The target is an ASCH domain-containing protein from Actinomycetes.

Target sequence: MNTEETQVTDDQQPVEHSLTIRKPYYDLIASGNKTIEVRVGYPKIRKITTGDTLRITCGDDTLITRVTAVRQYESFSAMLDAEDPGAIGGPDMAHDELMAAIRDIYPREKEALGVFALHLALVETSG

Starting minibinder sequence: GPYGQLYKDVFDDVVDEVKERGLEVTAENAYKVYKENDIYNIAGELSEETFKEYIEEFLKEIQ

All structures and binding outcomes described here are predicted by computation, and none has been measured.

Problem 1. What does D12S, in the binder's first helix, do to the starting design?

Solution. It brings a large predicted loss. Binder D12 rests against target K44 and forms a salt bridge with it. Serine is shorter and uncharged, so it cannot keep that pairing, which may be why the mutant has no reliable placement on the target.

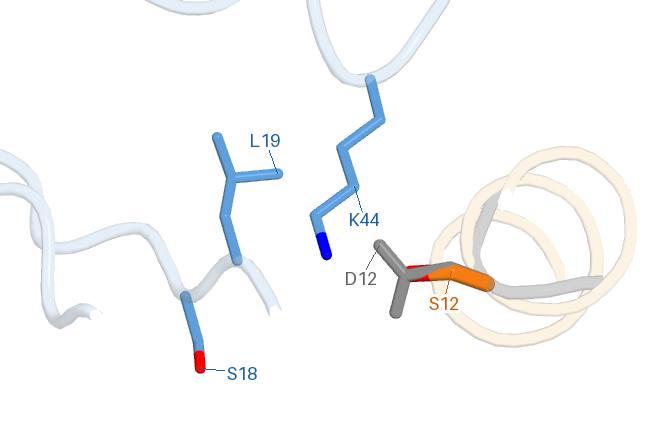
D12S on the earlier design's pose, with the old side chain gray, the new one orange, and target S18, L19 and K44 blue. Dashes in these pictures mark polar contacts in a single prediction; a bond that most other predictions lack is treated as absent in the text.

Problem 2. How does D9F+Y40E compare with the starting design?

Solution. It underperforms badly in silico, and its binding mode is uncertain. Phenylalanine cannot reproduce binder D9's salt bridge to target R39 or its hydrogen bond to target Y106. Glutamate puts a charge where binder loop residue Y40 lay against target Y42. Either replacement could be responsible.

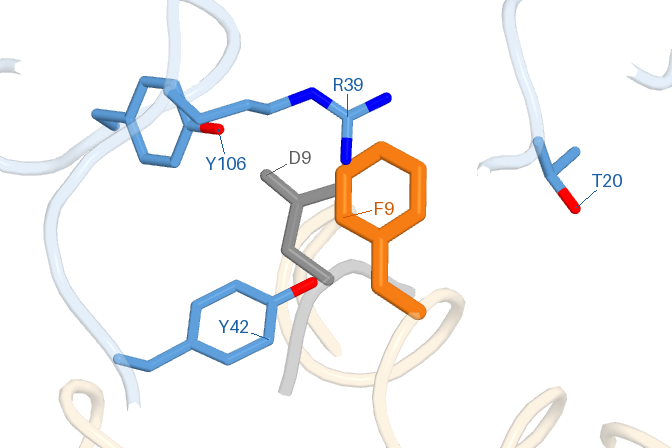
D9F with target T20, R39, Y42 and Y106.

Problem 3. What follows from D13S in the first helix?

Solution. The predicted gain is large, and this becomes the best design so far. Binder D13 sat against target Y42, P43 and K44, and serine preserves its hydrogen bond to the K44 backbone. Binder Y40 gains contact with target P43, and binder A43 with target K110. Meanwhile, binder E17 loses its salt bridge to target K47, and binder I39 leaves target Y42 and P43. A small, neutral side chain plausibly fits here without the cost of partly burying a charge.

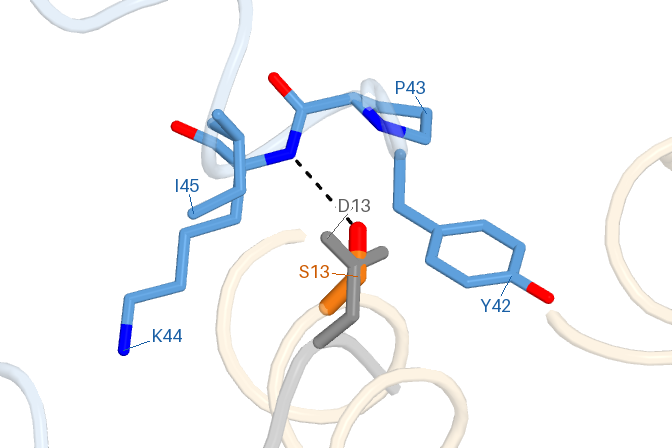
D13S with target Y42, P43, K44 and I45.

Problem 4. With D13S carried forward, how does D12N+A43Q fare?

Solution. The pair is predicted to be very harmful, and no dependable complex emerges. Asparagine resembles binder D12 in size but lacks the charge that pairs with target K44. Glutamine adds bulk where binder loop residue A43 meets target K110. Their effects cannot be separated.

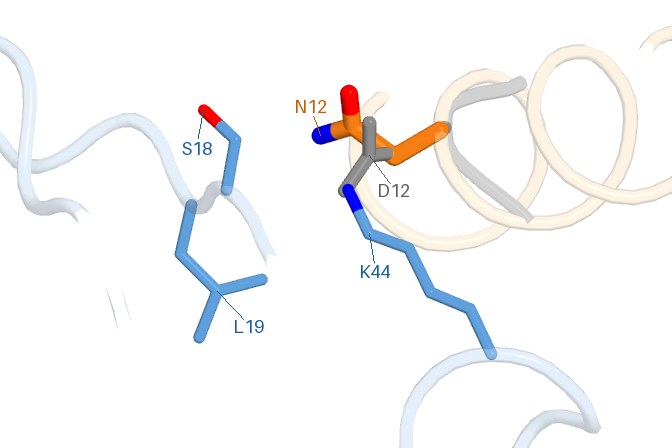
D12N on the earlier design's pose, near target S18, L19 and K44.

Problem 5. What does D12S do now that the binder carries S13?

Solution. Again the result is a large predicted loss. Serine still touches target K44, but the salt bridge is gone and the binder shifts. Binder L6 loses its contact with target P107 and its backbone hydrogen bond to target K110. Binder D9, which pairs with that same lysine in the best design so far, loses its salt bridge too. The charge on D12 seems to hold the helix in position.

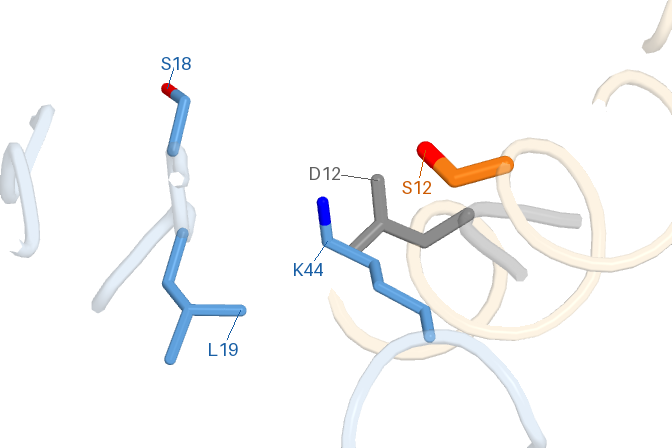
D12S beside target S18, L19 and K44.

Problem 6. How does the best design so far respond to D9N+D12S?

Solution. The mutant strongly underperforms in silico and cannot be placed with confidence. It removes the acidic groups that pair with target K110 and K44. Since D12S alone is already very damaging, this says little about D9N.

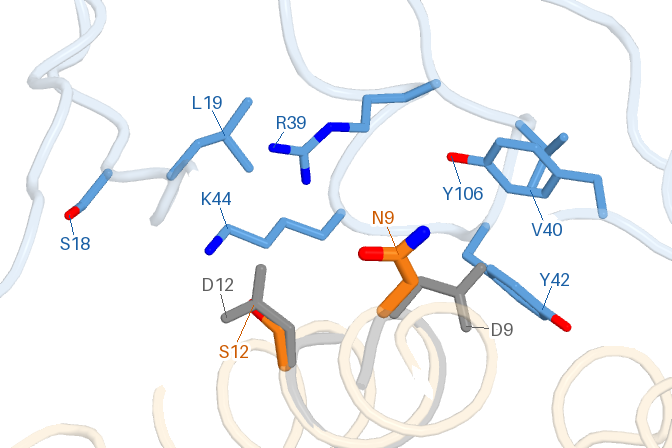
D9N+D12S on the earlier design's pose, with target residues including R39, Y42, K44 and Y106.

Problem 7. What is the effect of V10M+E49K?

Solution. It is predicted to be helpful, and both replacements join D13S in the best design so far. Binder M10, in the first helix, lies against target Y42 as valine did. Binder I39 regains target P43, and binder I42 reaches target A112. Position 49, in the third helix, has no lasting target contact before or after. Flexible methionine may fit the aromatic ring better, but the charge reversal could also matter, so neither earns the credit alone.

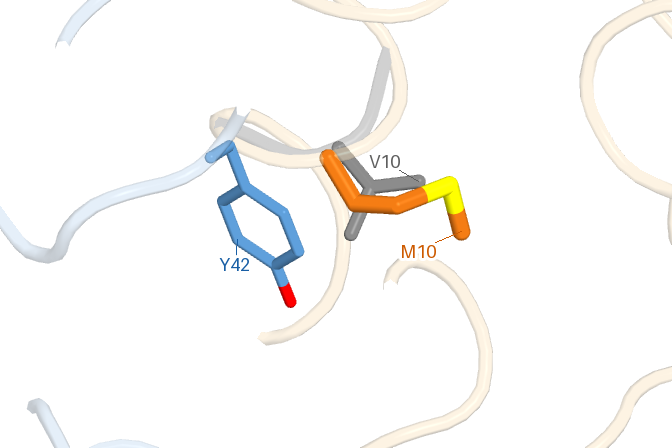
V10M next to target Y42.

Problem 8. On this updated design, what comes of K8M+D9E in the first helix?

Solution. The outcome is a predicted loss, despite new contacts. Binder M8 reaches target T20 and R22, where lysine had no steady partner. Binder E9 stays against target Y42 but exchanges a salt bridge with K110 for one with R39, adding a hydrogen bond to target Y106. Binder L6 loses its backbone hydrogen bond to target K110, and binder I42 leaves target K110 and A112. What is given up appears to outweigh what is added.

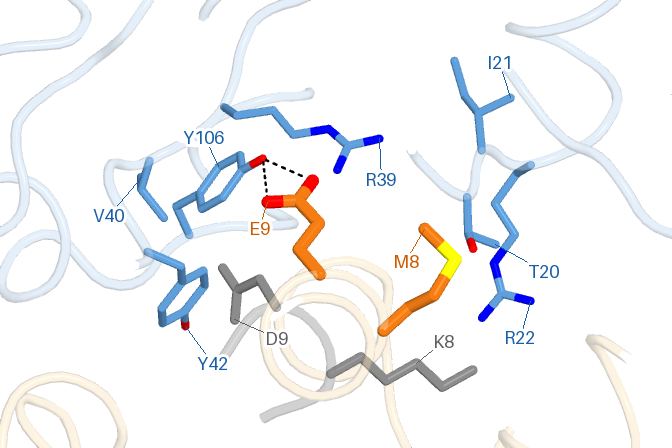
K8M+D9E among target residues including T20, R22, R39, Y42 and Y106.

Problem 9. Where does G4T+I39V stand against the best design so far?

Solution. It is predicted to be harmless, with no clear benefit, and is not kept. Binder loop position 4 has no steady target contact either way. At binder loop position 39, valine touches target P43 and L113 just as isoleucine does, suggesting that the smaller branched side chain is enough.

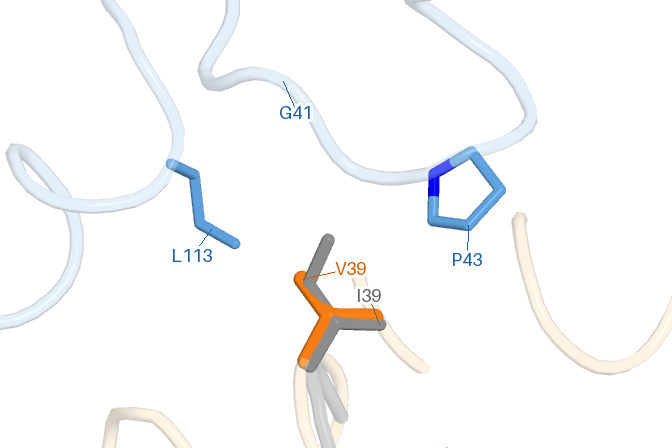
I39V with target G41, P43 and L113.

Problem 10. What happens with D9E alone?

Solution. This mutant underperforms in silico. The longer acid lies against target R39, Y42 and Y106 and hydrogen-bonds to Y106, but no longer pairs with target K110. That lysine also loses its hydrogen bond to the backbone of binder L6 and its contact with binder I42. Because the charge is unchanged, side-chain length is the likely problem.

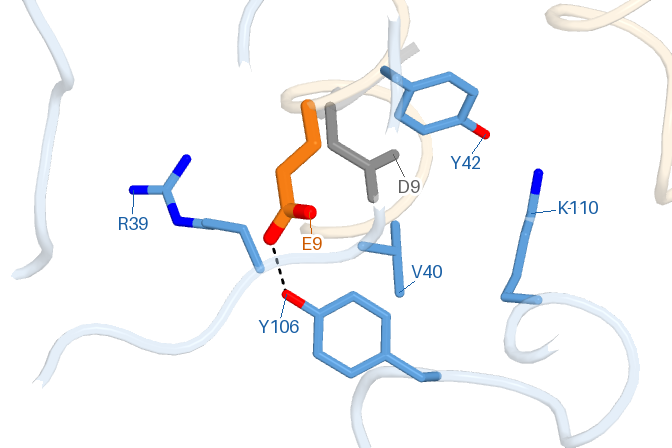
D9E with target R39, V40, Y42, Y106 and K110.

Problem 11. How do the loop replacements G4T+I42V fare?

Solution. They are about neutral in silico and are not adopted. Binder I42 touches target K110, A112 and L113, while valine touches E109 and L113. Binder E17 recovers its salt bridge with target K47, and binder T4 finds no stable partner. These small exchanges may balance out.

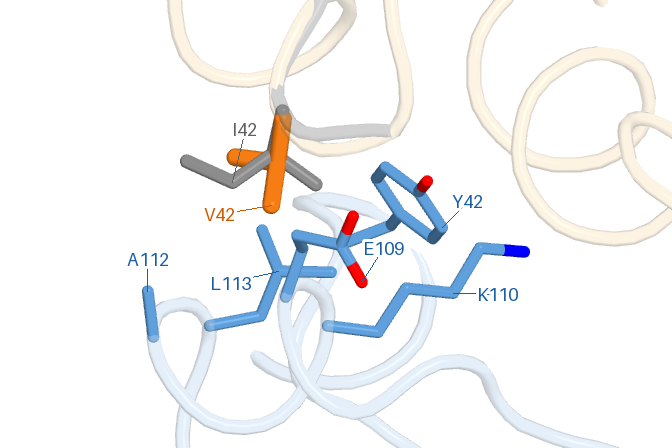
I42V with target Y42, E109, K110, A112 and L113.

Problem 12. What does D9K+S13R do?

Solution. It produces a large predicted loss, with no trustworthy bound arrangement. Lysine reverses the charge that paired with target K110. Arginine puts a long, positive side chain where serine fitted against target Y42 and the K44 backbone. Repulsion and crowding are both plausible, though neither replacement is tested alone.

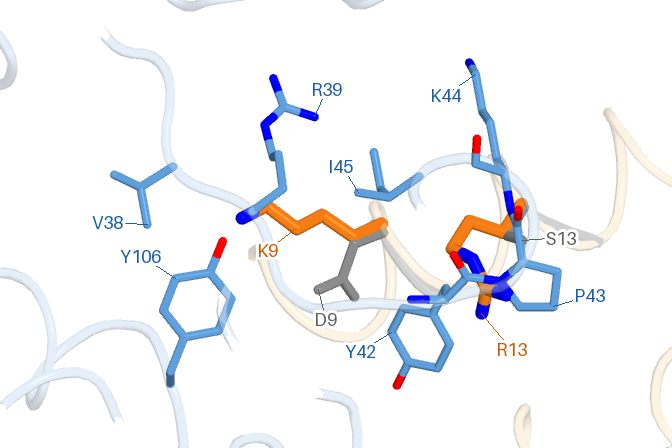
D9K+S13R on the earlier design's pose, with target residues including R39, Y42, P43 and K44.

Problem 13. How does E20M+A43S compare with the best design so far?

Solution. The pair is predicted to be harmless but no real advance, so it is left behind. Binder E20, in the first helix, forms a salt bridge with target K47, which methionine only grazes. Binder E17 takes up that pairing, perhaps compensating. Binder S43 merely brushes target E109 and K110, whereas alanine sat against K110, and binder I42 also loses contact with that lysine.

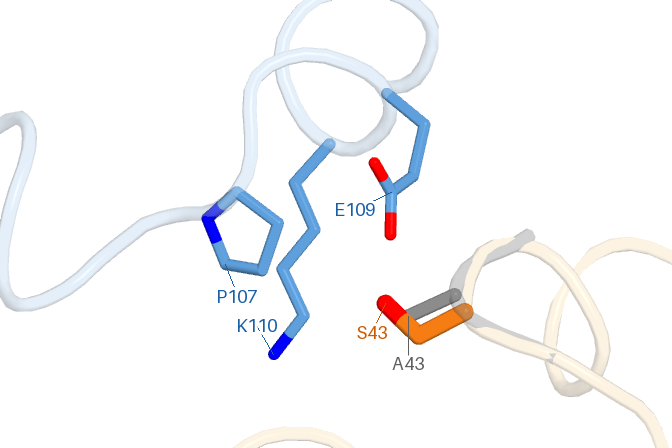
A43S near target P107, E109 and K110.

Problem 14. What results from Y40L in the binder's loop?

Solution. It is predicted to be very harmful. Tyrosine covers target Y42 and P43, while leucine keeps only P43, and the binder moves. Binder D9 switches from target K110 to R39, and binder L6 trades target P107 for Y106 while losing its backbone hydrogen bond to K110. The broad aromatic ring probably helps set the binder's orientation.

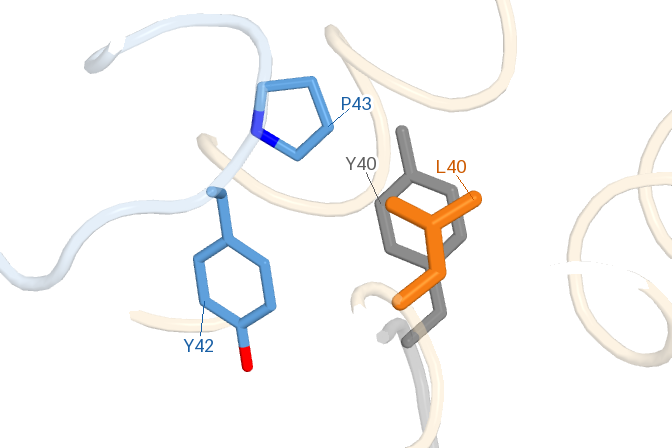
Y40L with target Y42 and P43.

Problem 15. What does G4T do by itself?

Solution. Essentially no change is predicted, and glycine stays. Neither residue holds a contact with the target, consistent with the neutral results of both earlier mutants containing G4T.

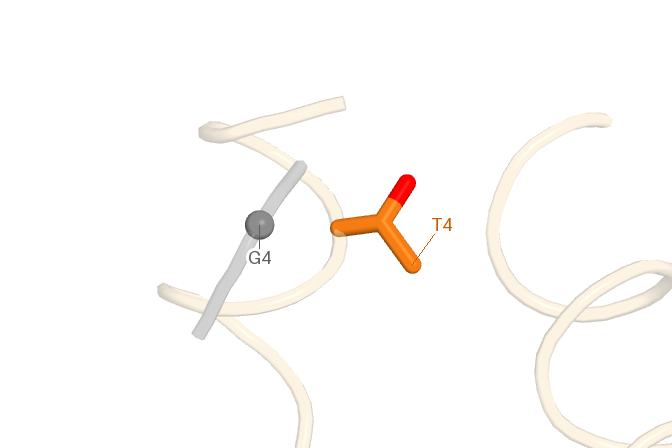
G4T, with no target residue near enough to draw.

Problem 16. How does M10L+A43W fare?

Solution. It underperforms by a wide margin in silico. Binder L10 still meets target Y42, and binder W43 spreads over target E109, K110, A112 and L113, where alanine touched only K110. However, that lysine loses its salt bridge with binder D9, its hydrogen bond to the L6 backbone and its contact with binder I42. Tryptophan's bulk may disturb this network, although leucine could share the blame.

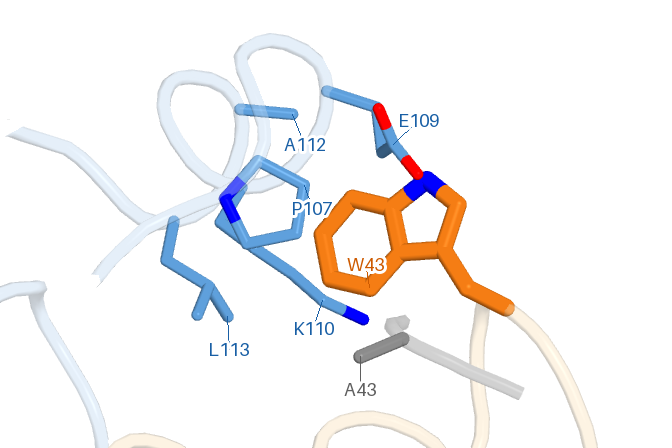
A43W with target P107, E109, K110, A112 and L113.

The best design overall is D13S+V10M+E49K, a large predicted gain over the start, with a confidently modelled interface.

Final sequence: GPYGQLYKDMFDSVVDEVKERGLEVTAENAYKVYKENDIYNIAGELSEKTFKEYIEEFLKEIQ

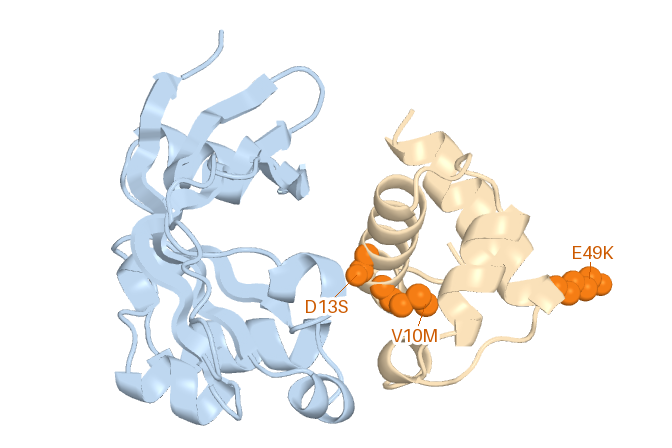
The final complex, with the target pale blue, the binder pale orange, and side chains that differ from the start as orange spheres.

Against this target, the predictions favor an acidic helix face that meets the target's lysines. Binder position 12 needs its negative charge for target K44, and position 9 prefers aspartate to glutamate for target K110. Binder D16 and E20 pair with target K47, though E20 appears dispensable when E17 can step in. At binder position 13, small, neutral serine is much preferred to aspartate beside the target's K44 backbone.

The favored packing places binder L6 on target P107, and binder M10 and aromatic Y40 on target Y42, with Y40 also covering P43. Branched hydrophobic residues at binder positions 39 and 42 meet target L113, and isoleucine or valine serves at either. Small residues appear to suit binder position 43.

The predictions argue against neutralizing binder D12, lengthening D9 or removing the Y40 ring. Less certainly, because the evidence comes from paired replacements, they disfavor positive charge at positions 9 and 13 and bulk at position 43. Extra contacts do not pay off in any mutant that breaks the links from binder D9 and the L6 backbone to target K110.